User: How can an antibody grip a mostly helical surface where methionines lie among glutamines and charged side chains? The target is prefoldin subunit beta from Methanosarcina acetivorans.

Target sequence: MTSELPPQIQNQIAQLQQVQQQVQALAMQKSQIEAMQKESKMALEELEKLADDAVVYRNVGELVIKTSKEESVSKLKDREETLSLRLQSISRQEERLTTRFKQLQEQIQQALGPKAQ

Starting Fv: VH: EVQLVQSGAEVKKPGASVKVSCKASGYSFTYYGIHWVRQAPGQGLEWIGGILPFNGNTVYRRKFQGRVTMTADTSTSTVYMELSSLRSEDTAVYYCARLIIGFPSDVWGQGTLVTVSS VL: DVQVTQSPSSLSASVGDRVTITCRSSQSIQLSNGINFLSWYLHKPGKAPQLLIYEASKRASGVPDRFSGSGSGTDFTLTISSLQPEDFATYYCMQDFFLPLTFGQGTKVEIK

Reply: It has to cover nonpolar patches while giving polar groups partners to replace the water they lose. All structures and outcomes here are computed, not measured. Numbering is sequential along each chain; H: and L: mark the binder's heavy and light chains, and unprefixed residues are the target's. Each trial modifies the incumbent, the best design so far.

User: Judge Y to Q at position H:31, F to Y at H:103 and F to Q at L:97 together. Does binding drop?

Reply: Yes, predicted binding drops sharply, so the starting design stays. Originally, H:Y31 rests against A35, K38 and E39, H:F103 against M36, R79 and L83, and L:F97 against R86. The variant cannot be placed reliably on the target, so lost aromatic packing is only a possible cause.

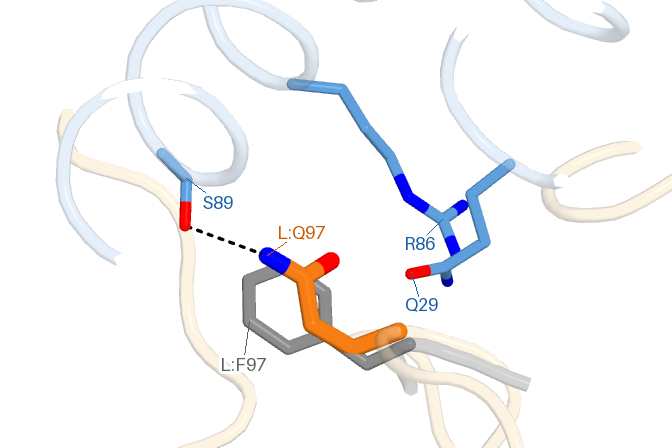
F to Q at L:97, with the old side chain gray, the new one orange, and target residues Q29, R86 and S89 blue. Only one of the repeated predictions is pictured each time, with dashes for its possible hydrogen bonds; the text follows the consensus of the predictions, so the two can differ.

User: True or false: N to S at position H:55 changes binding very little.

Reply: False; modelled binding deteriorates, and the swap is dropped. In CDR-H2, H:N55 hydrogen-bonds to S31. Serine only grazes it, probably for lack of reach.

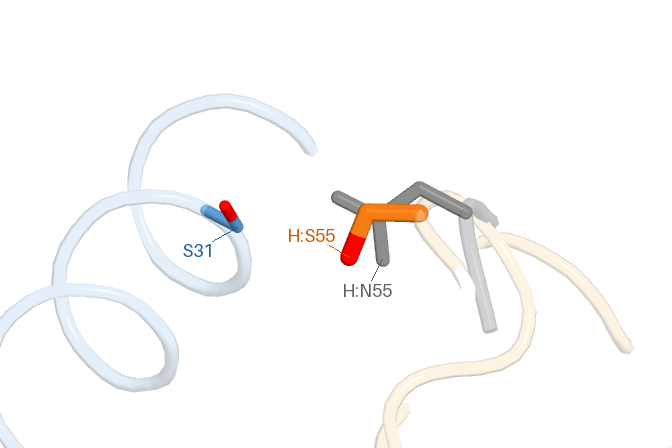
N to S at H:55, shown with S31.

User: Would Y to H at position H:32, F to W at H:54 and T to Y at H:58 make it bind differently?

Reply: Yes, it is predicted to bind more strongly and becomes the incumbent. In CDR-H1, H:H32 keeps tyrosine's hydrogen bond to E39 but gives up M36 and R79. H:W54 trades phenylalanine's K38 packing for Q32, still covers A35, and hydrogen-bonds to S31, which a phenyl ring cannot do. H:58 keeps its backbone bond to Q24. No single swap can take the credit.

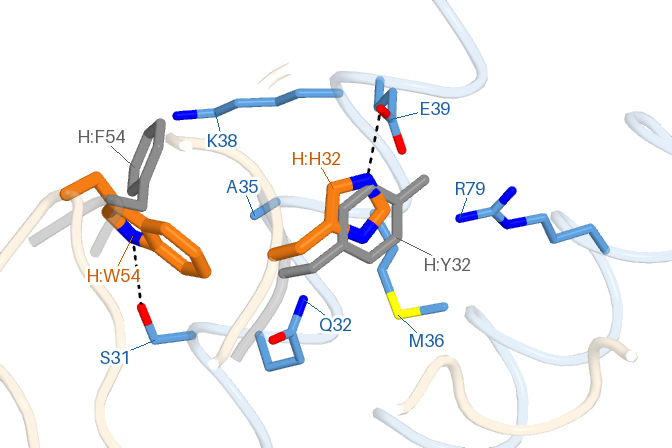
Y to H at H:32 and F to W at H:54, with S31, Q32, A35, E39 and R79.

User: Would you expect H to Y at position H:32, W to H at H:54 and D to A at H:106 to destabilise the complex?

Reply: Yes, it is predicted to be less stable, so the incumbent stands. H:Y32 still bonds to E39, but H:H54 loses tryptophan's hold on S31, Q32 and A35, and H:A106 gives up a faint touch on G61. Their separate costs are unknown.

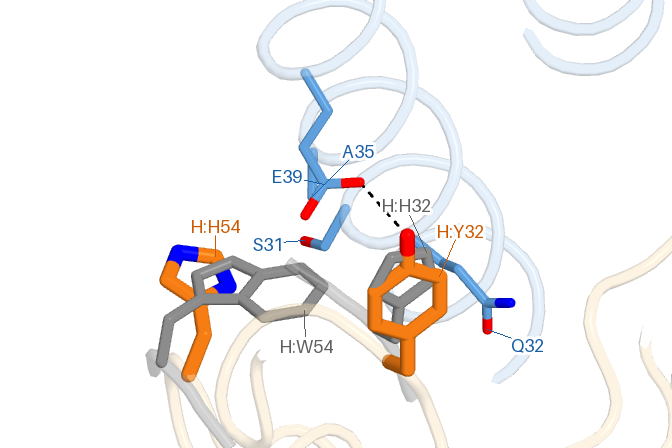
H to Y at H:32 and W to H at H:54, with S31, Q32, A35 and E39.

User: Judge L to N at position H:52, I to N at L:35 and D to Q at L:96. Does binding drop?

Reply: Yes, computed binding drops, and none is kept. H:L52 lies against M28, S31 and Q32, and L:I35 against T82. The asparagines add hydrogen bonds to M28's backbone, Q32 and T82, while L:96 only skims R86 either way. The new bonds may not repay the cost of stripping water from the amides.

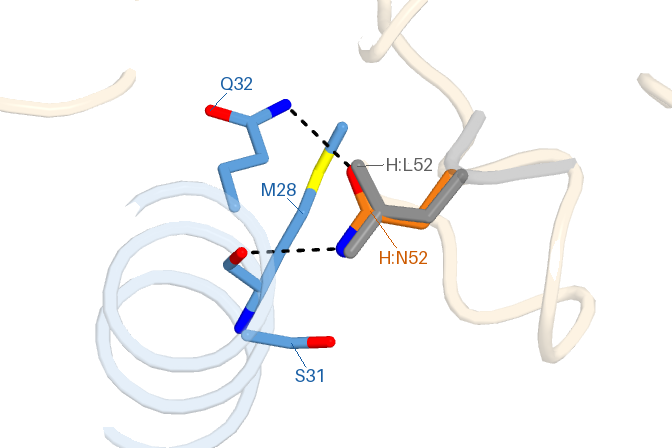
L to N at H:52, with M28, S31 and Q32.

User: True or false: Y to Q at position H:58 changes binding very little.

Reply: True, as predicted here, so tyrosine stays. Both residues bond to Q24 through their backbone, which probably explains the tolerance.

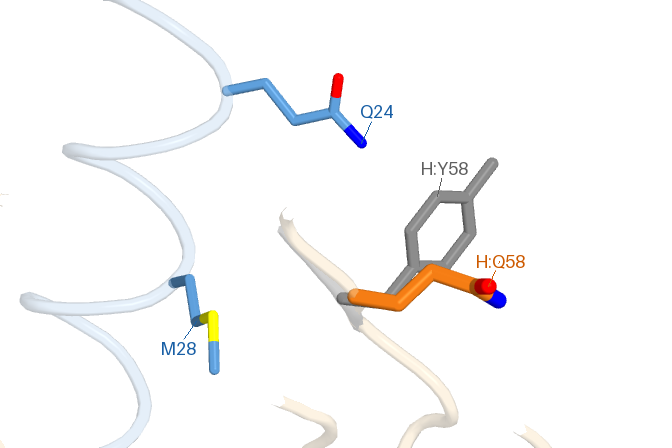
Y to Q at H:58, with Q24 and M28.

User: Would W to N at position H:54 make it bind differently?

Reply: No, predicted binding is essentially unchanged, and tryptophan stays. Asparagine gives up the S31 bond and Q32 packing and merely brushes A35. However, H:N57 now bonds to S31, H:H35 bonds to Q32 and H:L52 covers A35, which may compensate.

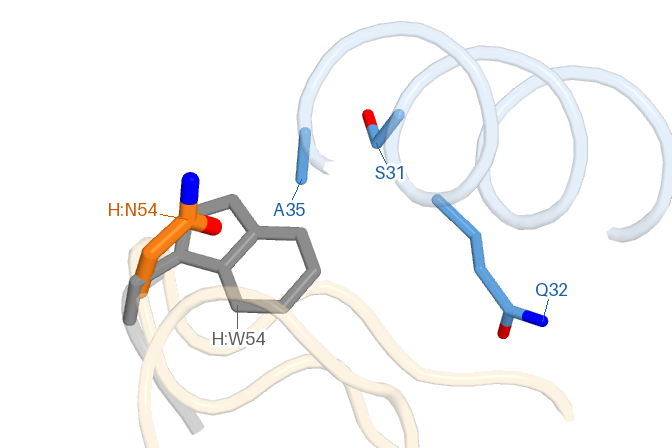
W to N at H:54, with S31, Q32 and A35.

User: Would you expect F to D at position H:103 to destabilise the complex?

Reply: No, it is predicted to be stabilised, making this the incumbent. In CDR-H3, phenylalanine leans on M36 and R79, whereas aspartate forms a salt bridge with R79. Pairing that charge seems worth more than the ring's packing. A close approach between like charges, H:E1 and E62, also disappears.

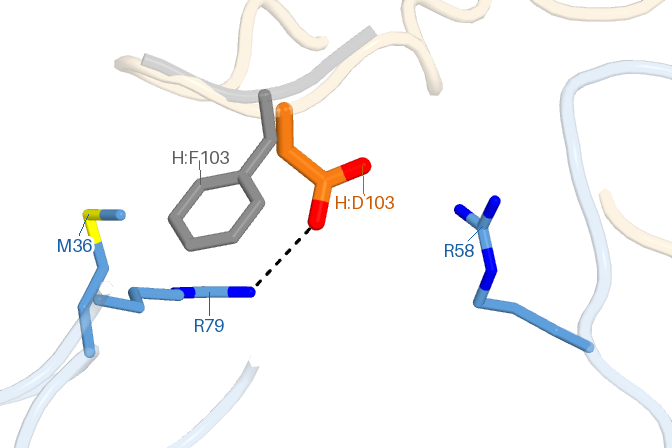
F to D at H:103, with M36, R58 and R79.

User: Judge Y to N at position H:58. Does binding drop?

Reply: No, modelled binding holds steady, and the incumbent remains. The backbone bond to Q24 survives, again suggesting that tyrosine's ring is dispensable.

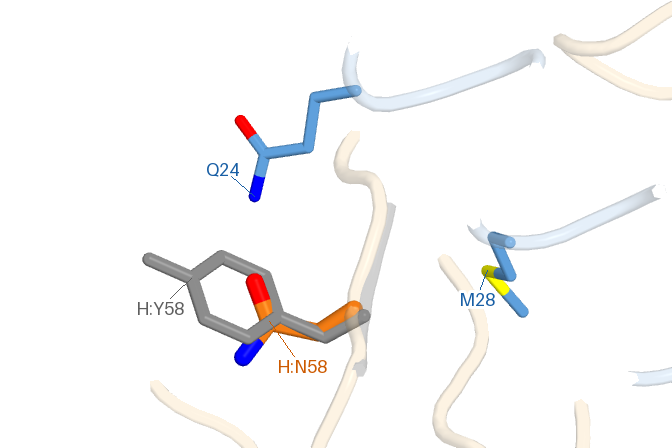
Y to N at H:58, with Q24 and M28.

User: True or false: F to D at position L:37 changes binding very little.

Reply: True in the prediction, so phenylalanine stays. In CDR-L1, aspartate replaces packing against R86 with a salt bridge. Meanwhile, H:D103 loses its bridge to R79 and L:F97 its backbone bond to R86, so gain and losses may cancel.

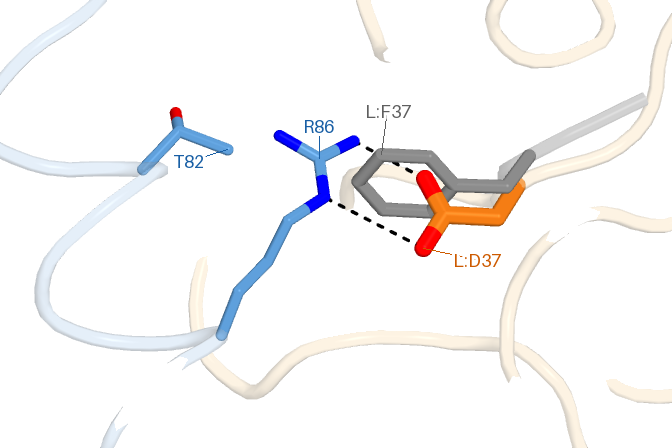
F to D at L:37, with T82 and R86.

User: Would Y to H at position H:58 make it bind differently?

Reply: Yes, it is predicted to bind slightly more strongly, and histidine is carried forward. The backbone bond to Q24 is unchanged, so local contacts do not explain the gain. Elsewhere, a new bond from the backbone of L:D96 to R86 may contribute.

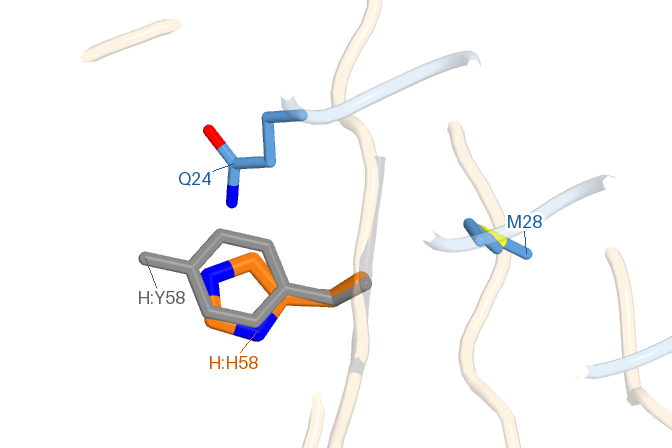
Y to H at H:58, with Q24 and M28.

User: Would you expect H to Y at position H:32, W to H at H:54 and D to F at H:103 to destabilise the complex?

Reply: Yes, the modelled complex is greatly destabilised, and the incumbent stands. H:Y32 keeps the E39 bond, H:H54 retains only packing against S31, and H:F103 exchanges the salt bridge for packing against M36, R79 and L83. Undoing the aspartate probably hurts, given its effect alone, but may not explain the whole loss.

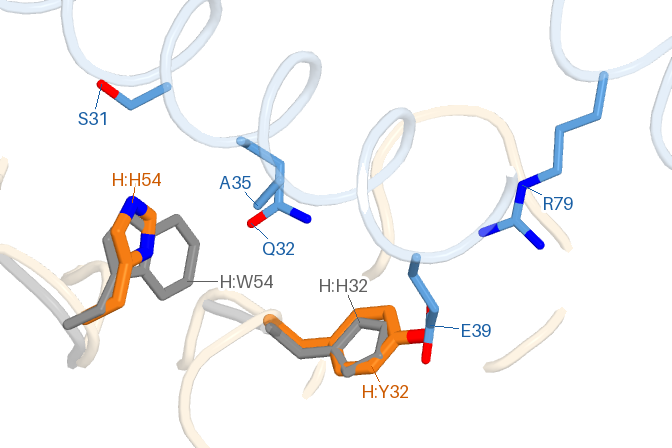
W to H at H:54 and H to Y at H:32, with S31, Q32, A35, E39 and R79.

User: Judge W to K at position H:54. Does binding drop?

Reply: Yes, predicted binding drops, so tryptophan stays. Lysine loses the S31 bond and Q32 packing and hardly reaches A35. Asparagine loses these without penalty, so the difference may be lysine's positive charge in the neighbourhood of K38.

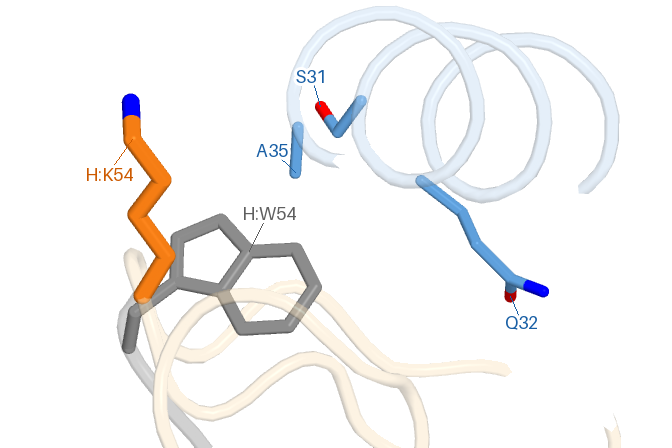
W to K at H:54, with S31, Q32 and A35.

User: True or false: S to Y at position H:105 changes binding very little.

Reply: True; computed binding is about level, and serine stays. Serine has no lasting target contact, while tyrosine bonds to R58 and rests on V60. Losing the contacts of H:Y31 with M42 and L:D96 with R86 may offset this.

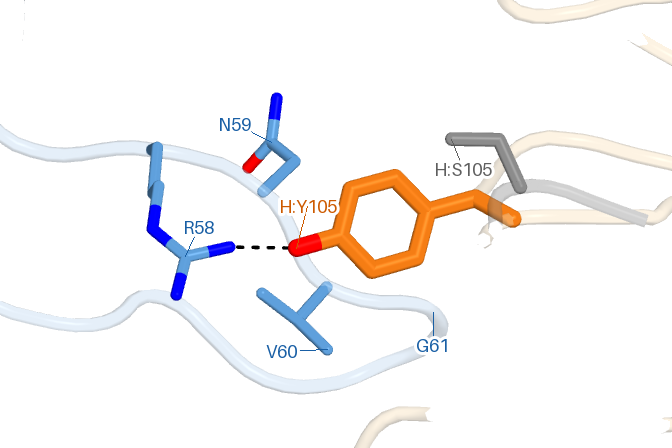
S to Y at H:105, with R58, N59, V60 and G61.

User: Would W to L at position H:54 make it bind differently?

Reply: Yes, it is predicted to bind slightly more weakly, and the swap is discarded. Leucine only grazes A35, losing tryptophan's S31 bond and Q32 packing. Being uncharged may spare it lysine's larger penalty.

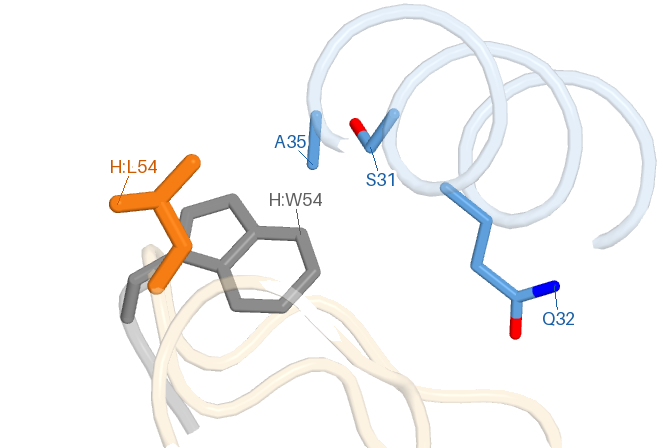
W to L at H:54, with S31, Q32 and A35.

User: Would you expect H to Y at position H:32, W to K at H:54 and D to Q at L:96 to destabilise the complex?

Reply: Yes, severe destabilisation is predicted, so the incumbent holds. H:Y32 keeps E39 and regains M36 and R79, but H:K54 abandons tryptophan's contacts and sits near the like-charged K38, while L:Q96 loses the backbone bond to R86. Repulsion plausibly contributes, though this trial cannot apportion the loss.

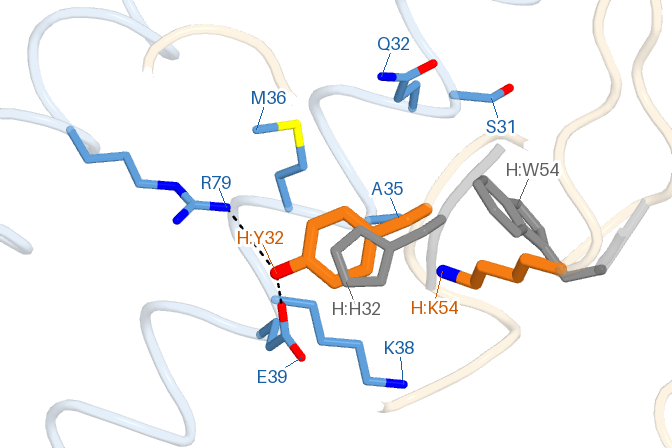
H to Y at H:32 and W to K at H:54, with S31, Q32, M36, K38, E39 and R79.

User: Which design comes out best overall?

Reply: The one carrying Y to H at H:32, F to W at H:54, T to H at H:58 and F to D at H:103. It is predicted to bind far better than the start, with moderate confidence in the modelled interface.

Final Fv: VH: EVQLVQSGAEVKKPGASVKVSCKASGYSFTYHGIHWVRQAPGQGLEWIGGILPWNGNHVYRRKFQGRVTMTADTSTSTVYMELSSLRSEDTAVYYCARLIIGDPSDVWGQGTLVTVSS VL: DVQVTQSPSSLSASVGDRVTITCRSSQSIQLSNGINFLSWYLHKPGKAPQLLIYEASKRASGVPDRFSGSGSGTDFTLTISSLQPEDFATYYCMQDFFLPLTFGQGTKVEIK

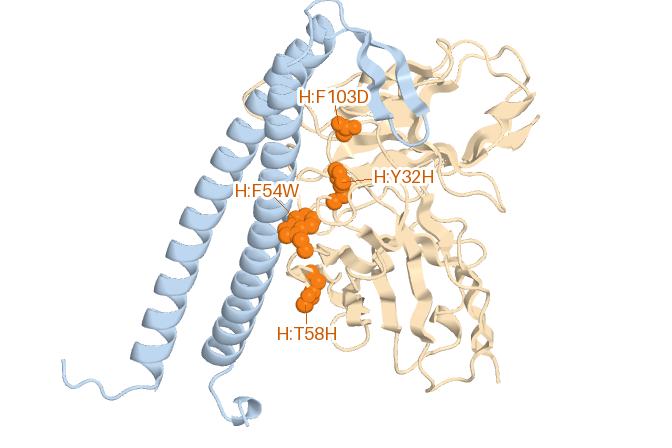
The whole final complex, target pale blue and binder pale orange, with side chains that differ from the start as orange spheres.

User: What does this target want from a binder?

Reply: Along the helix from Q24 to M42, the predictions favor packing mixed with hydrogen bonds. Nonpolar H:L52, H:V59 and L:L99 cover M28, H:N55 bonds to S31, and H:Y31 and H:H32 meet E39, though that histidine is never tested alone. H:54 suits tryptophan, with asparagine about equal. H:58 contacts the target through its backbone and tolerates variety, with histidine slightly ahead.

Along the helix bearing R79 and R86, they favor aspartate at H:103 to pair with R79. L:L31, L:I35, L:F37 and L:F97 supply nonpolar cover around T82, L85 and R86, and L:N33 bonds to T82.

They argue against lysine at H:54, serine at H:55, and the tested combinations that turn several packing residues into amides. They also suggest judging any new contact by what the rest of the interface gives up for it.